The binder covers an exposed strand edge on a DUF2750 domain-containing protein from Cronobacter, along with an adjoining hydrophobic patch and the acidic face of a helix. The structures and binding effects described here are inferred by computation, not observed in experiments.

Target sequence: MKPSLQEINALFNKDGKERYQYFIKHVVDWECVWSLKDAQGFVTTEDADGKLSLPLWPAEAFARKCAIDEWIDIPAISISLDELMDDLLPDLIEDNIHVIAFMAPSEITVPTLSAIEVLNDLTEECNKY

Starting minibinder, 63 residues: METLVLTKEEFEEKKAYYIQRAKEENKKVRIYRAPSKILLVYKEYDPKKDKFEFVVQLILNLN

Modelled complex:
């Protein structure tokens, strides 16, 4: 899926709840998700307590807009919906790493969700079909 | 589970070792890049429990 520049700007201007609803619907519809990852691993954010959160995006263009500063040279990679639900999210649950669904580049404070919450919401969305 | 805080040279040596073991022995490796550190988690299948369990966590501090 390749959103237009107008759609990219409009979605990044929505609040975190609206972007999360878009993320769940479209990751299930398009059956893939995007992250930033290279041979040194997945990118994560870190809070003051050292808690890691892993950003995911519903399309490559959104991930690439967030590949700035320390993330500038890290490629965007796709992850199938099956791998996300059966492998990555279960690993994040065990590793106690949270998720940032549809991070925007301008956010100062980014809401995080537990990986189990994201897995449950994806499962519920999949059951609509 | 064992947690090891390593120098860069030690981390790269153990990373290469655990990546190779994961390819050969039905193991799992995950690597996370954070602002202050790189975290590698290595998990091993335990046939007695029929599940993957944490074996080791490697930390490379970046400051």
């Amino acid at each position: 899926m390749k959103p237009s520049l107008q759609e990219i700007n409009a979605l990044f201007n929505k609040d975190g709840k609206e972007r999360y609803q878009y993320f769940i619907k479209h990751v299930v519809d398009w059956e893939c998700v995007w992250s930033l990852k290279d041979a040194q691993g997945f990118v994560t954010t870190e809070d003051a307590d050292g808690k890691l959160s892993l950003p995911l995006w519903p399309a490559e263009a959104f991930a690439r807009k967030c590949a700035i500063d320390e993330w500038i040279d890290i490629p965007a990679i796709s992850i199938s919906l099956d791998e996300l639900m059966d492998d990555l999210l279960p690993d994040l649950i065990e590793d106690n790493i949270h998720v940032i669904a549809f991070m925007a580049p301008s956010e100062i404070t980014v809401p995080t969700l537990s990986a189990i919450e994201v897995l449950n919401d994806l499962t519920e969305e999949c059951n609509k079909y | 589970m064992e947690t090891l805080v390593l120098t860069k040279e030690e981390f790269e040596e153990k990373k290469a070792y655990y990546i190779q073991r994961a390819k050969e022995e039905n193991k799992k490796v995950r690597i996370y890049r954070a602002p202050s550190k790189i975290l590698l988690v290595y998990k091993e299948y335990d046939p007695k429990k029929d599940k993957f369990e944490f074996v080791v966590q490697l930390i490379l501090n970046l400051n």

The binder's second strand pairs with the target, its Ile31 and Arg33 making backbone hydrogen bonds along the stretch from target Phe42 to Thr44. Between them, binder Tyr32 lies against the hydrophobic patch, while binder Lys28, Arg30 and Lys43 form salt bridges to the acidic helix. Each candidate is made from and compared with the baseline, the best design so far.

## Candidate 1: A34R

Binder Ala34, on the second strand, sits against target Glu46 and Leu52. Arginine here is predicted to impair binding severely. No reliable bound arrangement emerges, probably because the site has too little room for a long side chain, even with an acid nearby.

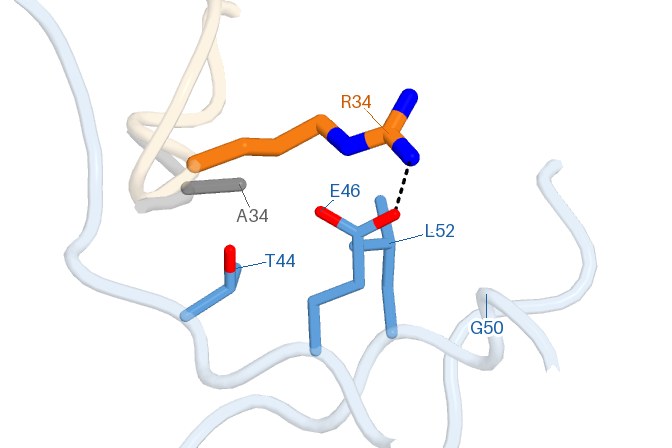
A34R, with the old side chain gray, the new one orange, and target Thr44, Glu46, Gly50 and Leu52 blue. In every panel, a dashed line is a polar contact in that particular model; the text counts only contacts that most of the models share.

## Candidate 2: R30L+R33E+F54D

Binder Arg30 and Arg33 form salt bridges with target Asp91 and Asp38 respectively, and binder Phe54 rests on target Glu94 and Asp95. Predicted affinity falls steeply, and the binder's placement becomes uncertain. Removing two positive charges and adding two negative ones plausibly repels this acidic surface, though no single change can be blamed.

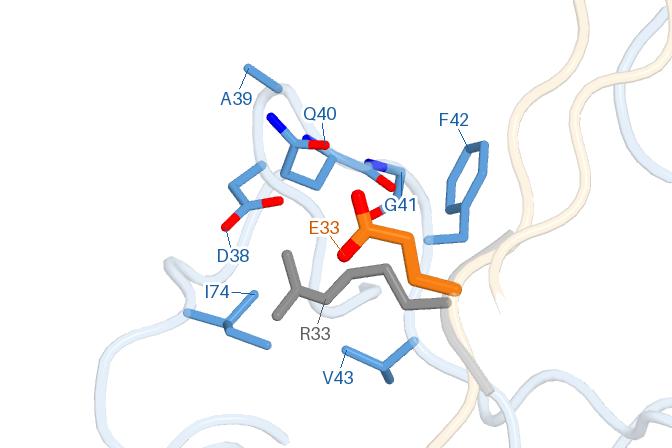
R33E, overlaid on the baseline pose, near target Asp38, Gln40, Phe42 and Ile74.

## Candidate 3: E12T

Glu12, in the binder's helix, has no lasting contact with the target. Predicted affinity is essentially unchanged. Threonine makes no steady contact either, and the baseline keeps glutamate.

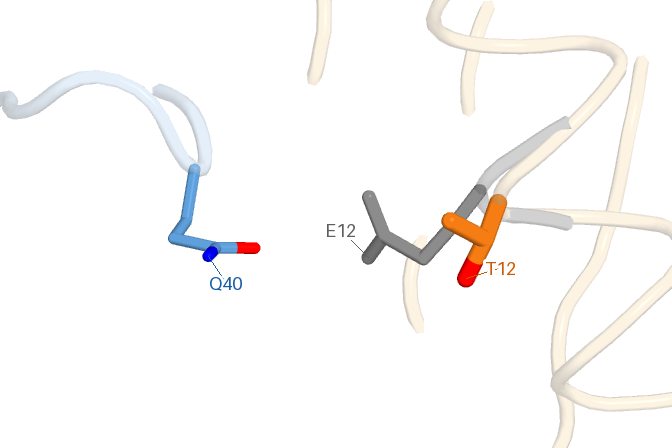
E12T, shown with target Gln40.

## Candidate 4: Y32R+K37Y+K43N

Binder Tyr32 nestles among target Phe42, Thr44, Leu54, Leu92 and Ile97 and hydrogen-bonds to Asp95. Binder Lys37 touches target Leu52, and binder Lys43 pairs with target Asp91 and Glu94. Together the changes are predicted to impair binding greatly. No convincing complex forms, perhaps because hydrophobic packing and charge pairing are disturbed at once.

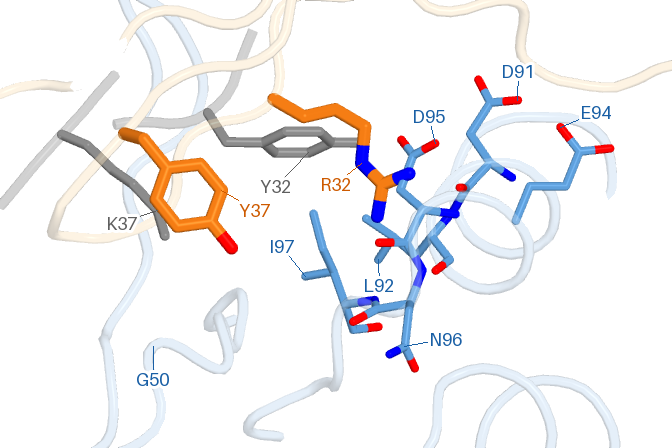
Y32R and K37Y, overlaid on the baseline pose, with target Gly50, Leu92, Asp95 and Ile97.

## Candidate 5: Y32V

Here only binder Tyr32 changes, the residue spanning the target's hydrophobic patch and Asp95. With valine, predicted affinity drops sharply and the binder finds no dependable position. Valine is hydrophobic, but presumably too short to cover the patch, and its side chain cannot hydrogen-bond.

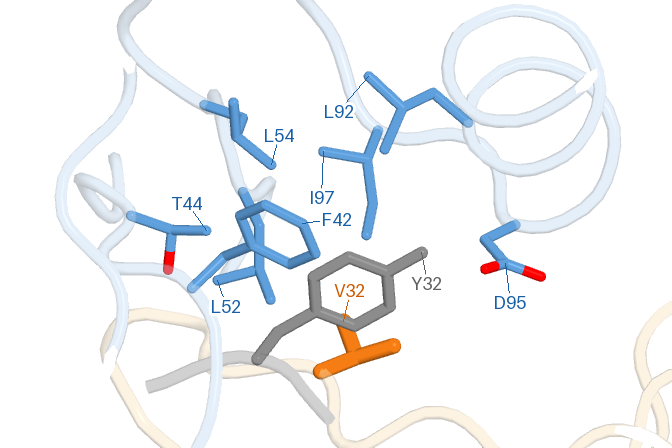
Y32V, superimposed on the baseline pose, among target Phe42, Leu54, Leu92, Asp95 and Ile97.

## Candidate 6: S36P

Ser36, in the loop after the binder's second strand, hydrogen-bonds to target Glu46 through both backbone and side chain. Proline is predicted to impair binding. It makes no steady contact, and binder Pro35, Lys37 and Val41 also lose their packing against the target. Having neither an amide hydrogen nor a hydroxyl, proline likely leaves the loop untethered.

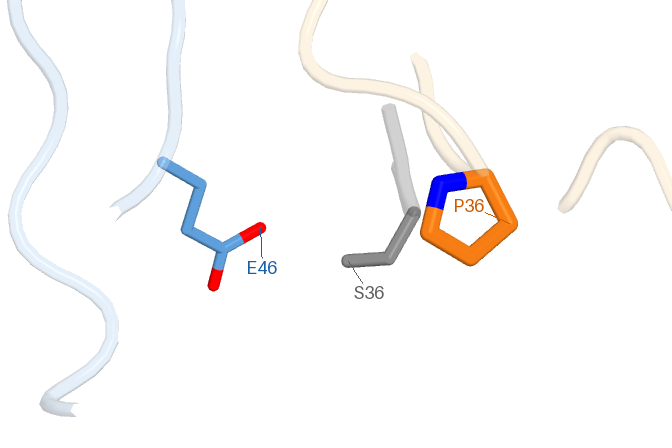
S36P beside target Glu46.

## Candidate 7: Y32R

Arginine, this time alone, replaces the binder tyrosine that touches target Leu54, Leu92, Asp95 and Ile97. The predicted loss of affinity is large, with no well-defined complex. Arginine could in principle pair with the aspartate, but burying its charge among hydrophobic residues probably costs more than that returns.

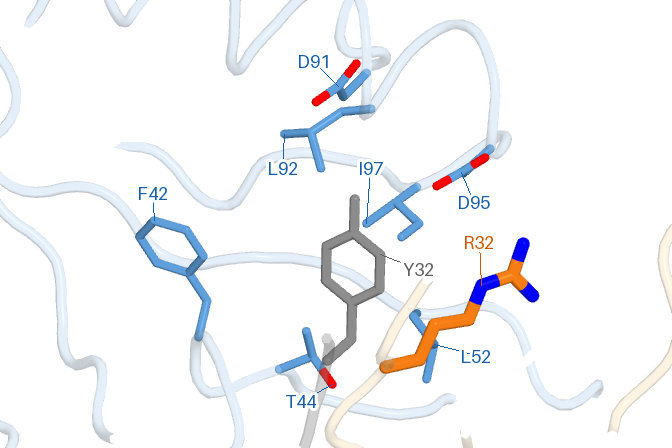
Y32R with target Phe42, Asp91, Leu92, Asp95 and Ile97.

## Candidate 8: I31Y

Binder Ile31 leans on target Gln40 and Gly41 while its backbone bonds to Phe42. Predicted affinity falls with tyrosine. The backbone bond and Gln40 packing survive, but the Gly41 contact goes, as does the hydrogen bond from binder Lys15 to target Gln40. The larger ring seems to fit this target loop less snugly.

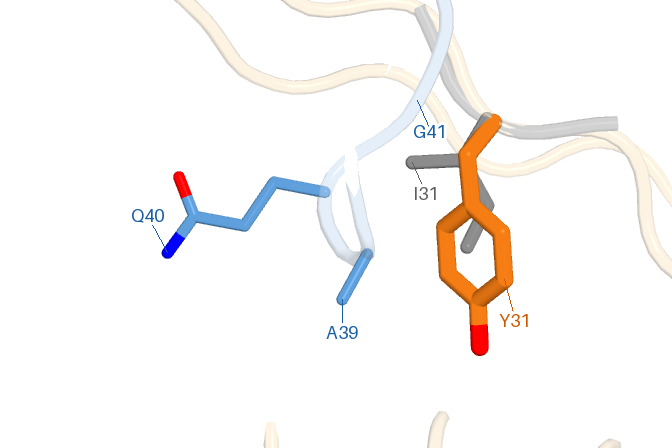
I31Y next to target Ala39, Gln40 and Gly41.

## Candidate 9: Y32L

Leucine takes the place of binder Tyr32, which contacts the target's hydrophobic patch and Asp95. This is predicted to impair binding heavily, and the binder cannot be placed with confidence. Aliphatic bulk apparently does not substitute for a flat ring with a polar tip.

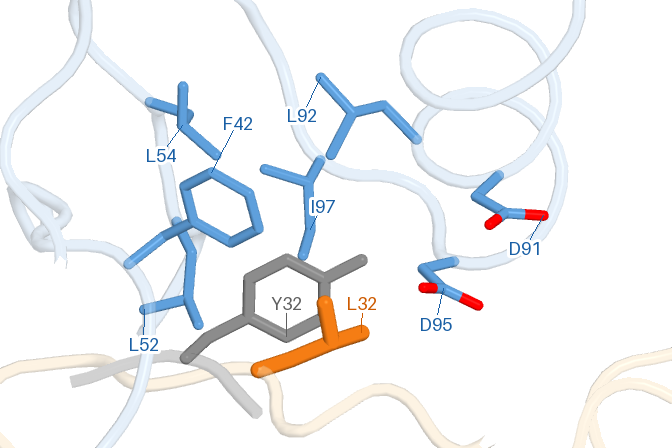
Y32L, overlaid on the baseline pose, among target Phe42, Leu54, Leu92 and Ile97.

## Candidate 10: Y32H

Histidine puts a different ring where binder Tyr32 meets target Leu92, Asp95 and their neighbours. Predicted affinity ends up far below the baseline, without a trustworthy binding mode. Smaller and more polar than tyrosine, histidine is likely a poor match for the patch.

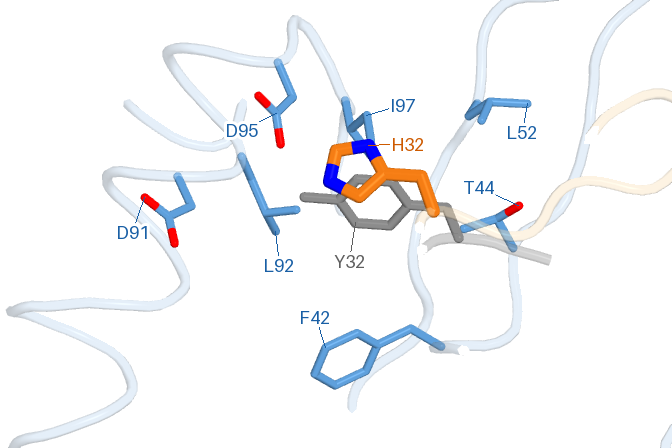
Y32H, set onto the baseline pose, with target Phe42, Thr44, Leu92 and Asp95.

## Candidate 11: R33K+P35D+L39Y

Binder Arg33 pairs with target Asp38, binder Pro35 rests on target Glu46, and binder Leu39 grazes target Leu52. The combination is predicted to impair binding badly. No clear complex remains to inspect. An aspartate beside target Glu46 may be repelled, and tyrosine may crowd the interface, but the effects cannot be separated.

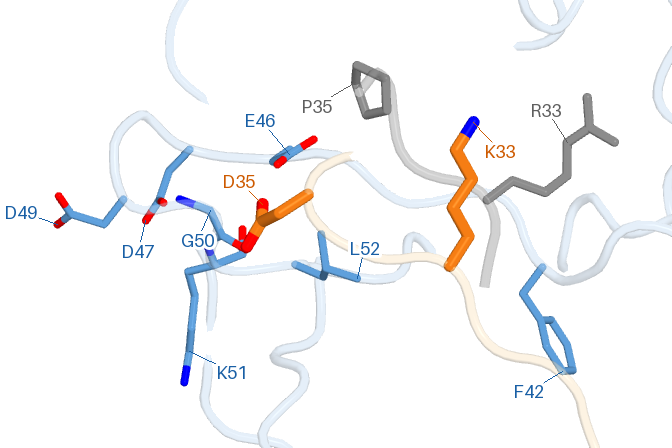
R33K and P35D, overlaid on the baseline pose, with target Phe42, Glu46, Asp47 and Leu52.

## Candidate 12: E12F+R33Y+S36V

Binder Glu12 has no steady partner, whereas binder Arg33 and Ser36 engage target Asp38 and Glu46 respectively. Predicted affinity falls a long way, leaving the bound geometry unresolved. Losing the side-chain partners of both acids is a reasonable explanation, though none of these changes is tested alone.

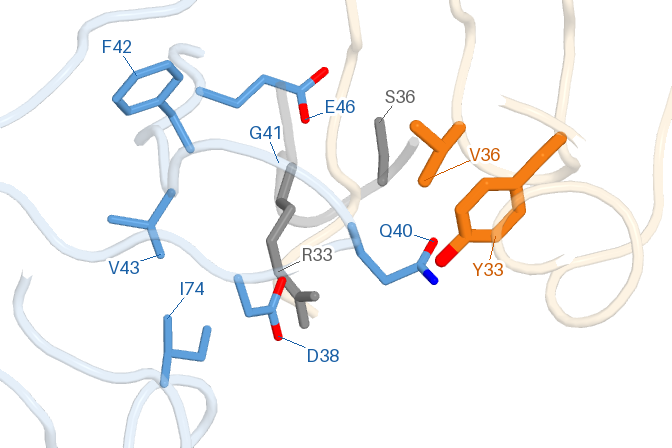
R33Y and S36V, superimposed on the baseline pose, with target Asp38, Phe42, Glu46 and Ile74.

## Candidate 13: E53V

Glu53, on the binder's fourth strand, makes no persistent target contact. Valine is predicted to improve binding, and E53V enters the baseline. The new residue has no steady contact either, and binder Tyr32 loses its contact with target Phe42, so the contacts do not explain the gain. Less negative charge near an acidic target may help.

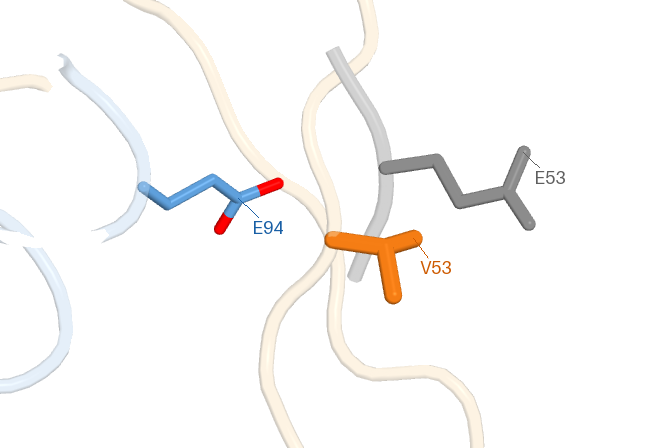
E53V, shown with target Glu94.

## Candidate 14: Q20K+Y32F+S36G

Gln20, in the binder's helix, has no regular target contact, while binder Tyr32 and Ser36 hydrogen-bond to target Asp95 and Glu46 respectively. A large fall in predicted affinity follows. Binder Phe32 still covers the hydrophobic patch but lacks the hydrogen bond, and binder Gly36 lets go of the target. Neighbouring contacts shift, with binder Lys37 leaving target Leu52 for a salt bridge to Glu46. The lost hydrogen bonds are likely causes, in unknown proportions.

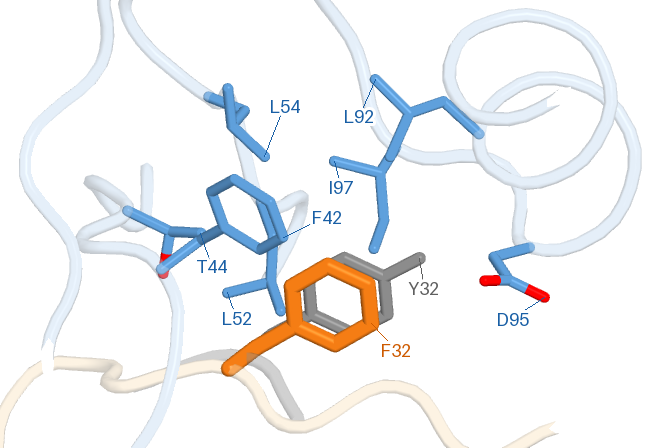
Y32F among target Phe42, Thr44, Leu54, Leu92, Asp95 and Ile97.

## Candidate 15: F54V

In the current baseline, binder Phe54 only brushes target Glu94. Predicted affinity rises with valine, so F54V is carried forward alongside E53V. Binder Val54 packs against that glutamate, suggesting that a compact, strand-favoring side chain settles more easily beside the target helix.

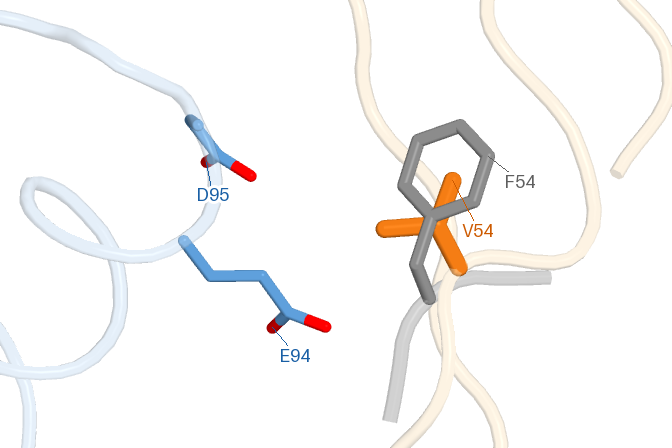
F54V beside target Glu94 and Asp95.

## Candidate 16: Y32H

Histidine now replaces binder Tyr32 in the E53V+F54V baseline, where the tyrosine touches target Thr44, Leu54, Leu92, Asp95 and Ile97. The change is again predicted to impair binding strongly. Histidine keeps only the Ile97 contact, and binder Lys51 takes over from Lys43 in pairing with target Glu94. The smaller ring appears unable to span the patch and reach the aspartate.

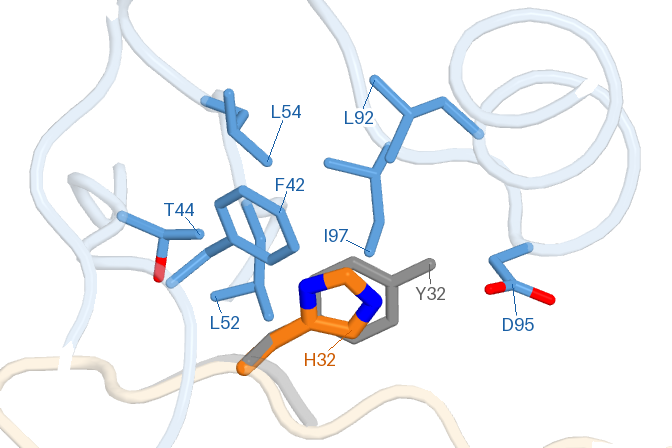
Y32H with target Thr44, Leu54, Leu92, Asp95 and Ile97.

## Candidate 17: E12Y+R33K+K43R

Binder Glu12 now skims target Gln40. Binder Arg33 pairs with target Asp38 and lies along Gln40 to Val43 and Ile74, while binder Lys43 bridges to target Asp91, Glu94 and Asp95. Predicted affinity rises, and all three changes join the baseline.

Binder Tyr12 remains marginal. Binder Lys33 keeps the salt bridge and backbone bonds but gives up packing against target Phe42, Val43 and Ile74. Binder Arg43 retains the salt bridges and adds packing against target Asp91. Its broad guanidinium group may suit the clustered acids, but the gain can be assigned only to the set.

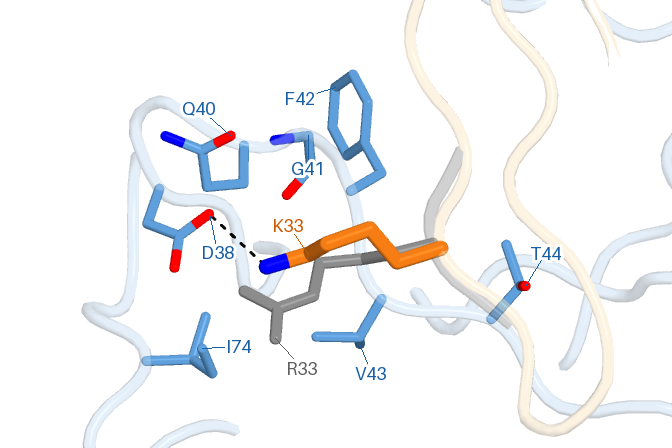
R33K with target Asp38, Gln40, Gly41, Phe42, Thr44 and Ile74.

## What the target wants

The best design overall carries E12Y+R33K+K43R+E53V+F54V. Its interface is confidently modelled, and it is predicted to bind far better than the start.

Final sequence: METLVLTKEEFYEKKAYYIQRAKEENKKVRIYKAPSKILLVYREYDPKKDKFVVVVQLILNLN

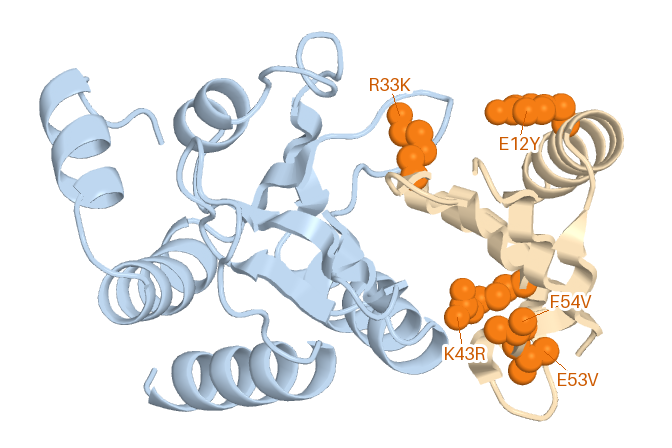
The whole final complex, with the target pale blue, the binder pale orange and side chains that differ from the start as orange spheres.

The predictions favor a binder strand that pairs with the backbone of target Phe42 and Thr44 and presents tyrosine at position 32, its ring on the hydrophobic patch and its hydroxyl at target Asp95. Around that anchor, they prefer isoleucine to tyrosine at binder position 31, small alanine to arginine at 34, and a serine at 36 that can hydrogen-bond to target Glu46.

They also favor positive charge facing the target's acids: lysine or arginine at binder position 33 for target Asp38, and basic residues at binder positions 28, 30 and 43 for the helix carrying target Asp87, Asp91, Glu94 and Asp95. At the rim, valine is preferred at binder positions 53 and 54.

The clearest things to avoid, for predicted affinity, are replacing binder Tyr32, crowding positions 31 and 34, and removing the hydrogen-bond donors at 36. Adding acids to the binding face also looks unfavorable, although that evidence comes only from combined changes.